Side-chain swaps in a minibinder against ZapA

The target is cell division protein ZapA from Pseudomonadota: MAQVTVRINGFSYTVGCQDGEETHLLAMAGEVERRIDSIKAVAGPSGEARMLVMAALLLADDLHETRTSLDQPREPAPPRPPAAEAAAQGRQERRLARLAKRAEEIADGLEGHA

The starting minibinder is: NKELRRLKKELRRIKKKLKKKLKKLARQARALLRFIKEHPGEAAQLEGPIDNRIDALEAAINRTIRRARILIRFMEGEIAAAEAAS

Co-folded model of the target and the binder:
């Protein structure tokens, strides 16, 4: 019977485990800590419970995205690209313009005040 | 109420930082767009790497938008609960 100490959001937890499970538990704590770091990058101080709930929601979202990816047929053939270099650059330009516009529109929607 | 004001300040900070991140990603997309338009010969030689860069930008933008929705909605719920309790 083994134990491993994990640190999550600045607190230590001792978790019992079977021999050989220590590295996995540390990796799982690392996944949680990465989400907490992401929240800290955009949020101020928050209570331990609130931080853990937000981290769990981000993890649940990642799980949902993973399940959705695994449930879709992986191999629809890509659309045949046009043969000319100019056509390929046209697609790249339109794709970039669309991405930039979308990000700008959503960012402006986050602006709360003038 | 001190807790309510703190929660509202935190939501404003979250929105401001996510806005800044999205604007940075948009500027990166527009810079690459400008490069393709101004250097078409070089861009043609880099078609694969440019496609990879566009994929990475799209993934980063989508991830940021998804995370923004989750965090903002959670904080809005926390604020609503605090208002109901006051």
């Amino acid at each position: 019977m083994a134990q491993v100490t994990v640190r999550i959001n600045g607190f230590s937890y001792t978790v019992g485990c079977q021999d050989g499970e220590e590295t996995h538990l540390l990796a799982m704590a690392g996944e949680v800590e990465r989400r907490i770091d992401s929240i800290k990058a955009v949020a101020g101080p928050s209570g331990e419970a609130r931080m853990l709930v937000m981290a769990a929601l981000l993890l649940a979202d990642d799980l949902h995205e993973t399940r959705t990816s695994l449930d879709q047929p992986r191999e629809p053939a890509p659309p045949r690209p046009p043969a000319a270099e100019a056509a390929a650059q046209g697609r790249q330009e339109r794709r970039l313009a669309r991405l930039a516009k979308r990000a700008e529109e959503i960012a402006d929607g986050l602006e709360g005040h003038a | 109420n001190k807790e309510l004001r703190r929660l509202k300040k935190e939501l404003r900070r979250i929105k401001k930082k996510l806005k800044k991140k999205l604007k940075k990603l948009a500027r990166q997309a527009r810079a690459l767009l400008r490069f393709i338009k101004e250097h078409p010969g070089e861009a043609a030689q880099l078609e694969g790497p440019i496609d990879n860069r566009i994929d990475a930008l799209e993934a980063a933008i989508n991830r940021t938008i998804r995370r923004a929705r989750i965090l903002i909605r959670f904080m809005e719920g926390e604020i609503a609960a605090a208002e109901a309790a006051s």

All structures and binding effects described here are computed predictions, and none is an experimental measurement.

1. Q: Is F74R predicted to undermine what the starting design, our first reference, does well? A: No, it keeps pace. In the binder's second helix, Phe74 rests against target Arg50, Val53, Met54 and Leu57. Arginine keeps only Val53 and Met54, and its long hydrocarbon stem may partly substitute for the ring. A tie leaves the reference unchanged.

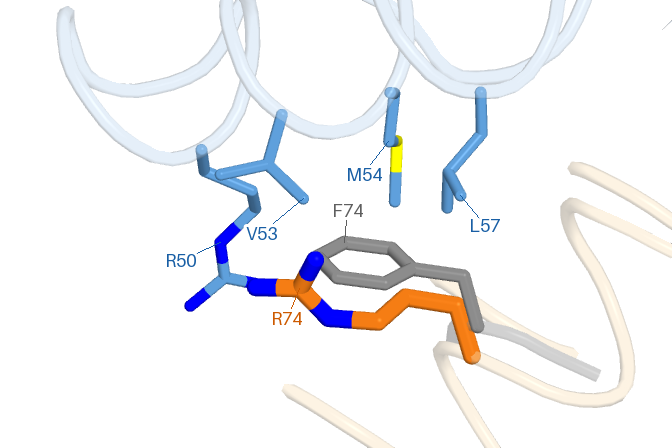
F74R beside target Arg50, Val53, Met54 and Leu57, with the old side chain gray, the new one orange and the target's residues blue. The close-ups each come from a single predicted structure, whose polar contacts are dashed; the description keeps to bonds found in a majority of the models.

2. Q: Can the M75Y mutant out-bind the reference in the model? A: No, it ties. Binder Met75 only grazes target Arg50, whereas tyrosine reaches target Ala43 and Met54. Binder Glu10, Leu18 and Phe74 each lose some packing, which may cancel the gain.

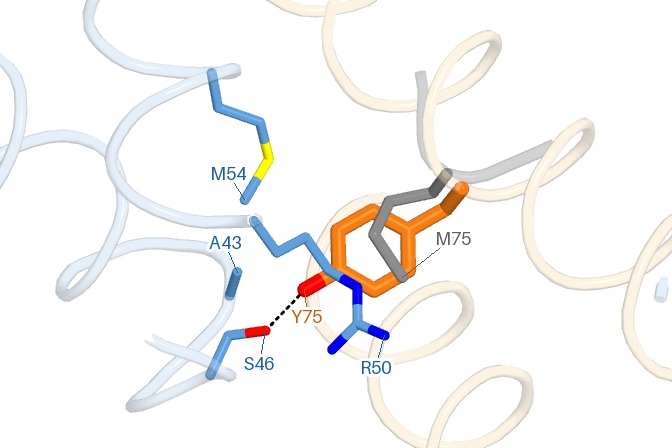
M75Y with target Ala43, Ser46, Arg50 and Met54.

3. Q: Which word fits the E47P mutant's predicted binding: stronger or weaker? A: Neither; it is about equal. Binder Glu47 makes a backbone hydrogen bond to target Gln92. Proline leans on target Arg80 instead, apparently an even trade.

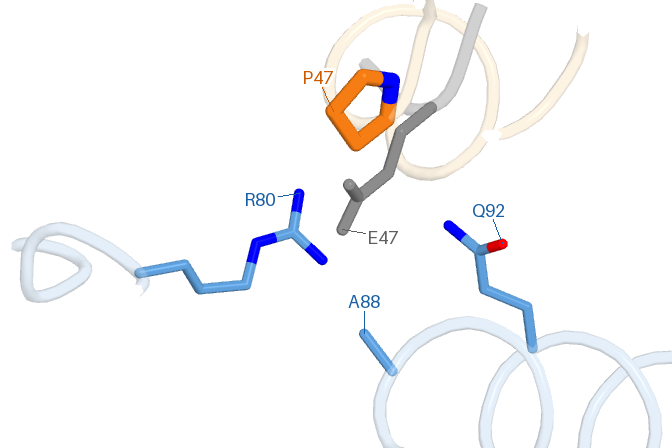
E47P with target Arg80, Ala88 and Gln92.

4. Q: Is the A26M mutant expected to bind worse? A: No, about equally. In the binder's first helix, alanine and methionine both sit against target Ala100 and Glu104. The longer side chain seems to fit without adding anything useful.

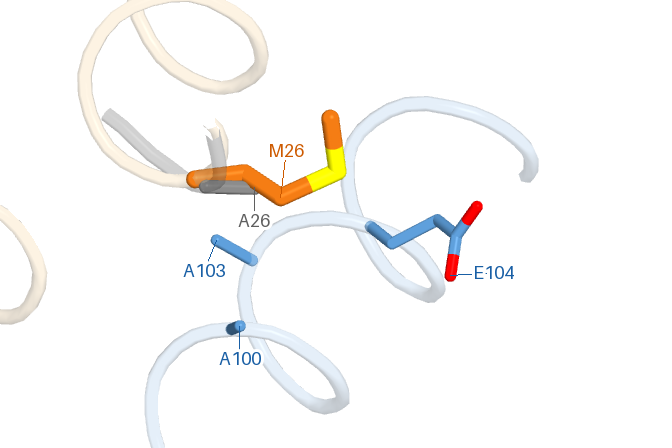
A26M with target Ala100, Ala103 and Glu104.

5. Q: Does L18Y undermine the reference's modelled binding? A: No, it builds on it, and this mutant becomes the reference. Binder Tyr18 meets target Val42, as leucine does. Nearby, binder Arg13 gains contact with Val42, and binder Glu10 trades target Ala43 for a hydrogen bond to Ser46. The broad ring may seat the first helix better, though its own contact does not explain the gain.

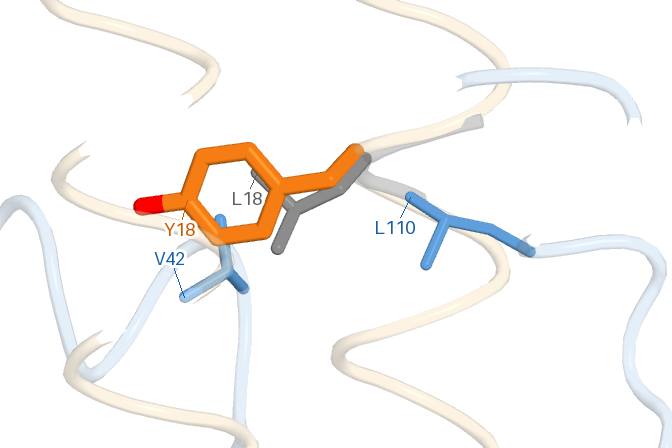
L18Y with target Val42 and Leu110.

6. Q: Is the E58R mutant predicted to out-bind the reference? A: No, it ties. Binder Glu58 forms a salt bridge with target Arg95, and arginine puts a like charge there instead. Both lie against target Leu99, suggesting that this salt bridge is dispensable while the packing remains.

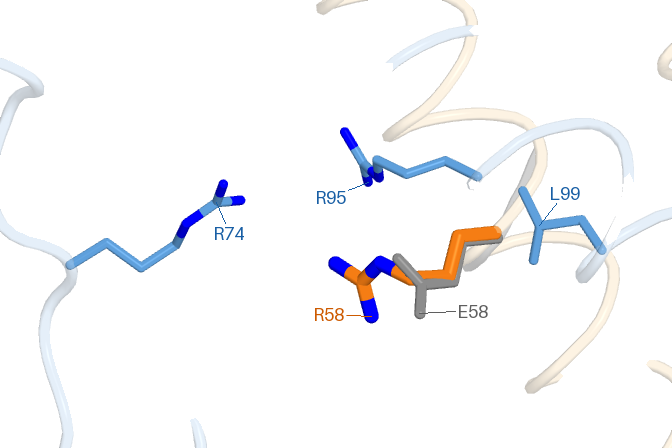
E58R with target Arg74, Arg95 and Leu99.

7. Q: Is the K15Y mutant's computed binding stronger or weaker? A: Neither; it is much the same. Binder Lys15 touches target Leu110 and hydrogen-bonds to the backbone of target His113. Tyrosine lies against both, so packing may make up for the lost bond.

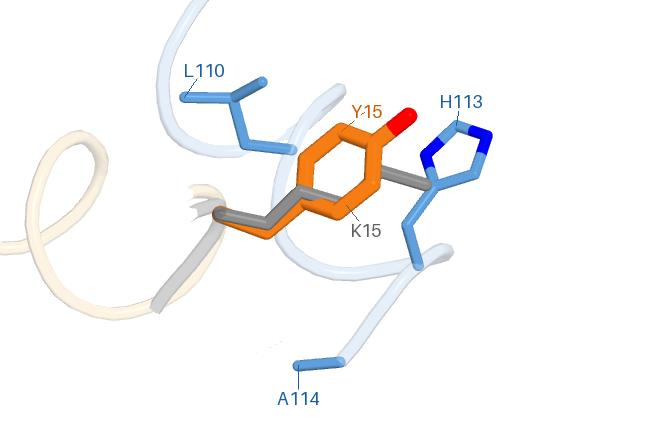
K15Y with target Leu110, His113 and Ala114.

8. Q: Is the mutant with L57F and R63N predicted to bind worse? A: No, about equally. Binder Phe57 settles onto target Leu96, which leucine only brushes. Binder Asn63 has no lasting contact, giving up arginine's salt bridge to target Asp62 but also its closeness to positively charged target Arg35. These effects may offset one another.

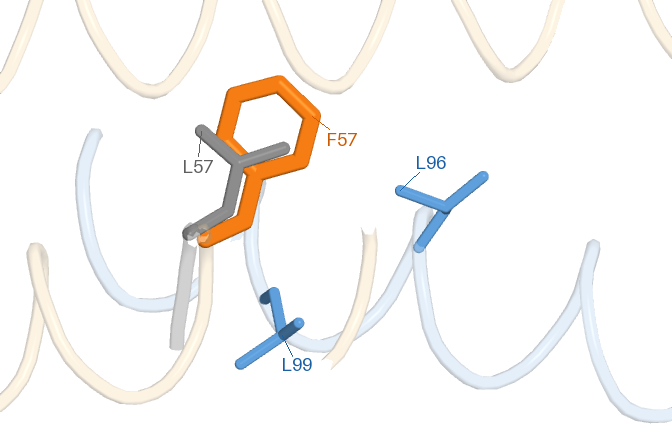
L57F with target Leu96 and Leu99.

9. Q: Do I54H and E58D together undermine the reference's predicted binding? A: No, the mutant keeps pace. Binder His54 loses isoleucine's contact with target Gln92, keeps Arg95 and Leu96, and adds a hydrogen bond to Arg95. The salt bridge from binder position 58 moves from target Arg95 to Arg102, while binder Asp51 pairs with Arg95. This polar network seems able to rearrange at little cost.

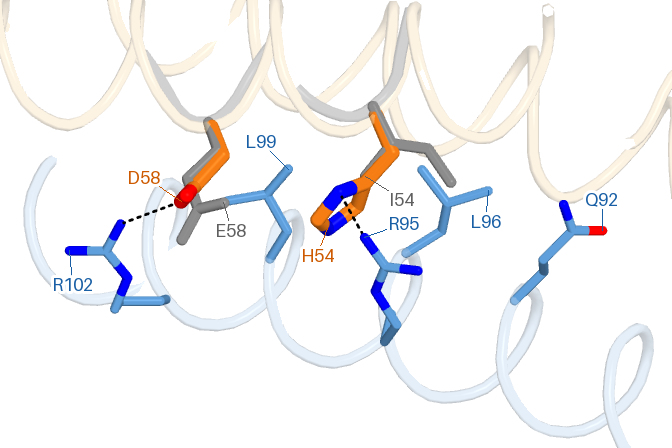
I54H and E58D with target Gln92, Arg95, Leu96, Leu99 and Arg102.

10. Q: Can the mutant with L7I and K17L out-bind the reference in the model? A: No, it falls short, and neither swap is kept. Binder position 7 still meets target Arg50, and position 17 still meets target Val42. However, binder Ile14 loses a backbone-to-backbone hydrogen bond with Val42, and binder Arg13 leaves target Gly44. The first helix may sit less well, but neither swap can be blamed alone.

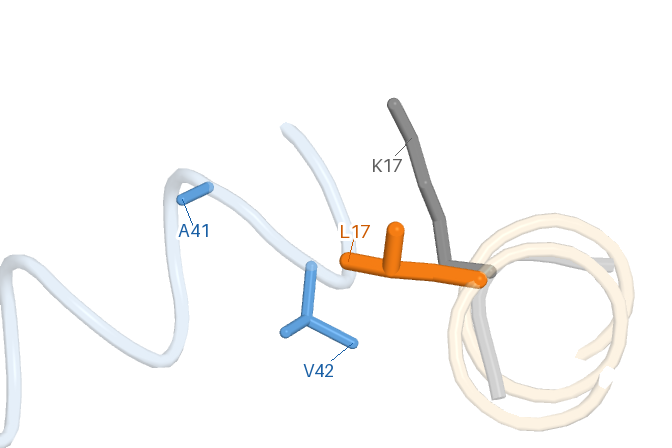
K17L with target Ala41 and Val42.

11. Q: Which describes the K37L mutant's expected binding: stronger or weaker? A: Neither; it is about equal. Binder Lys37 lies against target Glu93 without a salt bridge, and leucine keeps that contact. The positive charge therefore seems to contribute little.

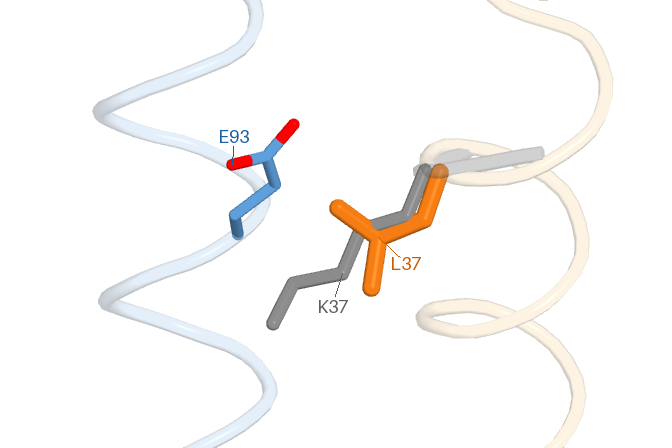
K37L with target Glu93.

12. Q: Is the mutant with R67H and M75V expected to bind worse? A: No, better, and both swaps join L18Y in the reference. Binder Arg67 forms a salt bridge with target Asp62 but sits near target Arg35. Histidine keeps the contact with target Leu58 and hydrogen-bonds to target Asp61 and Asp62. Binder Val75, like methionine, only skims target Arg50 and Met54. A compact, mostly neutral side chain at 67 plausibly suits this patch of mixed charge, but the two swaps' contributions cannot be separated.

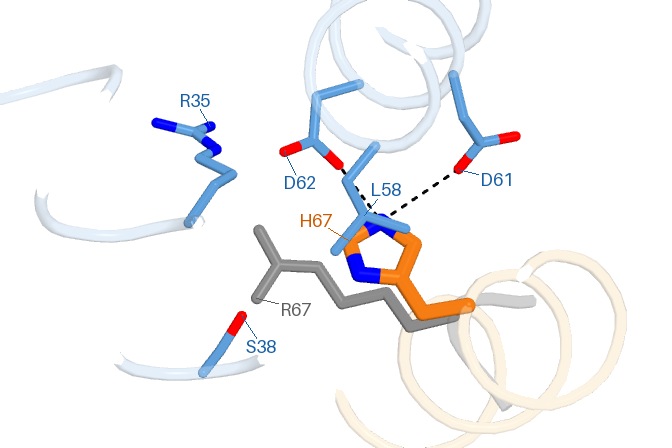
R67H with target Arg35, Ser38, Leu58, Asp61 and Asp62.

13. Q: Is R13E predicted to undermine what the reference does well? A: No, it keeps pace. Binder Arg13 touches target Val42 and Ala43 and hydrogen-bonds to the latter's backbone, whereas glutamate hardly reaches Val42. A new hydrogen bond from binder Lys17 to the backbone of target Ala41 may compensate.

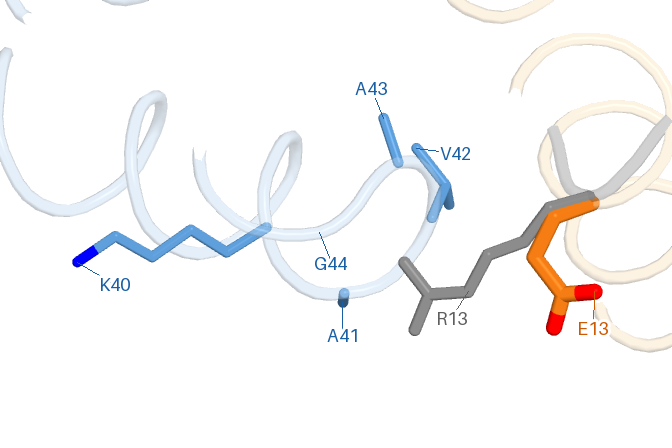
R13E with target Ala41, Val42, Ala43 and Gly44.

14. Q: Can the E10H mutant out-bind the reference in the prediction? A: No, it falls far short and is dropped. In the current reference, binder Glu10 rests on target Ala43 and forms a salt bridge with target Arg50. Histidine only grazes target Ala43 and Pro45, and binder Phe74 also loses target Leu57. The missing charge pair is a likely cause of the large decline.

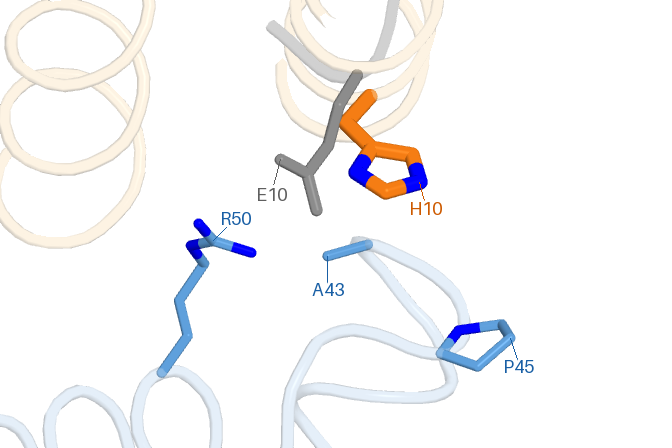
E10H with target Ala43, Pro45 and Arg50.

15. Q: Is the K17E mutant's modelled binding stronger or weaker? A: Neither; it is about level. Binder Glu17 keeps lysine's contact with target Val42, and binder Lys21 joins in. Against this nonpolar partner, the sign of the charge seems to matter little.

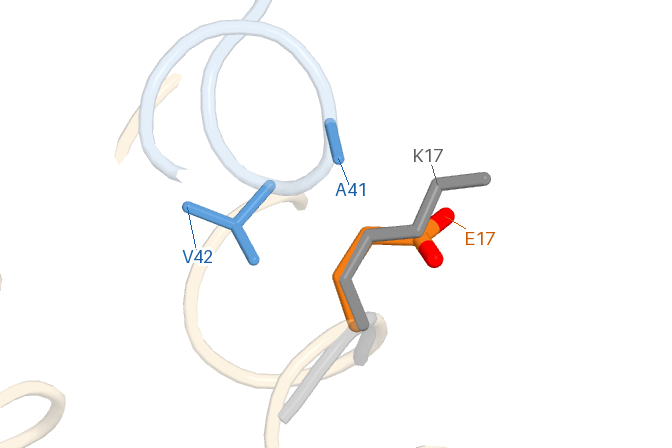
K17E with target Ala41 and Val42.

16. Q: Is the E78I mutant predicted to bind worse? A: Yes, worse, so the reference stands. Binder Glu78 both lies against target Arg50 and forms a salt bridge with it. Isoleucine retains only the packing, which suggests that the negative charge is the valuable part.

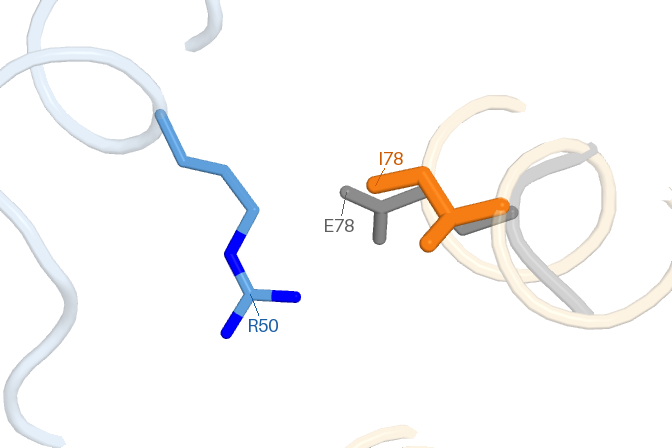
E78I with target Arg50.

17. Q: Does I14M undermine the reference's computed binding? A: No, it keeps pace. Binder Met14 covers target Ala43 as isoleucine does, although binder Arg13 stops packing there. Either hydrophobic side chain appears adequate.

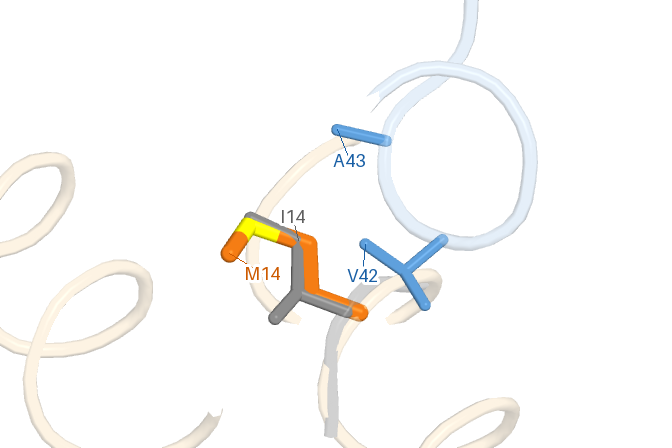
I14M with target Val42 and Ala43.

18. Q: Is the mutant with A44G and I50V expected to out-bind the reference? A: No, it ties. Binder position 44 stays peripheral, brushing target Glu85 instead of Gln89, and binder Val50 keeps isoleucine's contact with target Gln92. Binder Pro40 and Glu47 lose backbone hydrogen bonds to the target, perhaps offset by a new one from binder Ile36 to target Gln89.

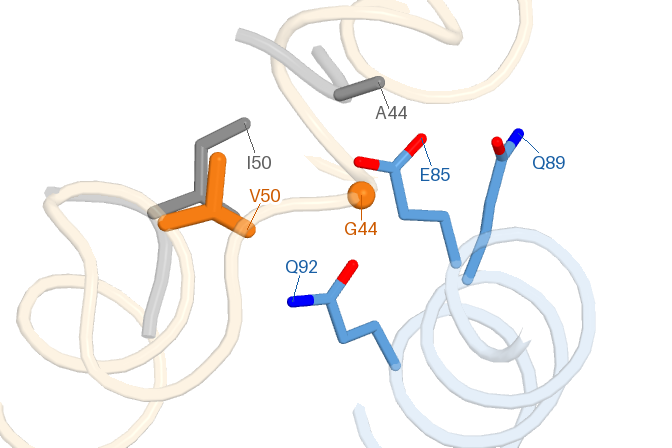
I50V and A44G with target Glu85, Gln89 and Gln92.

The best design overall is mutant 12, which carries L18Y, R67H and M75V. It is predicted to bind far better than the start, with a confidently modelled interface.

Its sequence is: NKELRRLKKELRRIKKKYKKKLKKLARQARALLRFIKEHPGEAAQLEGPIDNRIDALEAAINRTIRHARILIRFVEGEIAAAEAAS

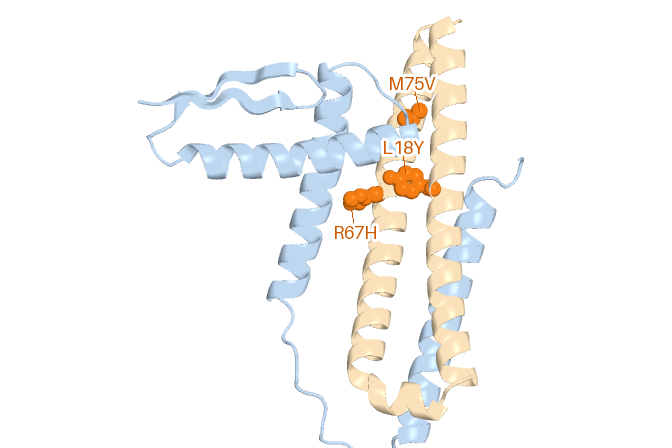
The final complex, with the target pale blue, the binder pale orange and the side chains that differ from the start as orange spheres.

Against ZapA, the predictions most clearly favor acidic side chains at binder positions 10 and 78, both paired with target Arg50. They also favor binder Tyr18 against target Val42, and the combination of binder His67 and Val75, with the histidine hydrogen-bonded to target Asp61 and Asp62.

Hydrophobic side chains carry much of the remaining modelled interface, though most are not varied here. Binder Leu22, Leu32, Leu33, Ile54, Ile61 and Ile65 line the target helix that bears Leu96, Leu99 and Ile106. Binder Ile70, Leu71 and Phe74 cover the patch around target Met54, Leu57 and Leu58.

The predictions tolerate charge reversal at binder positions 13, 17 and 58, and show no benefit from the larger side chains tried at 15, 26 and 75. They argue against combining L7I with K17L, and above all against giving up either acid that faces target Arg50, especially binder Glu10.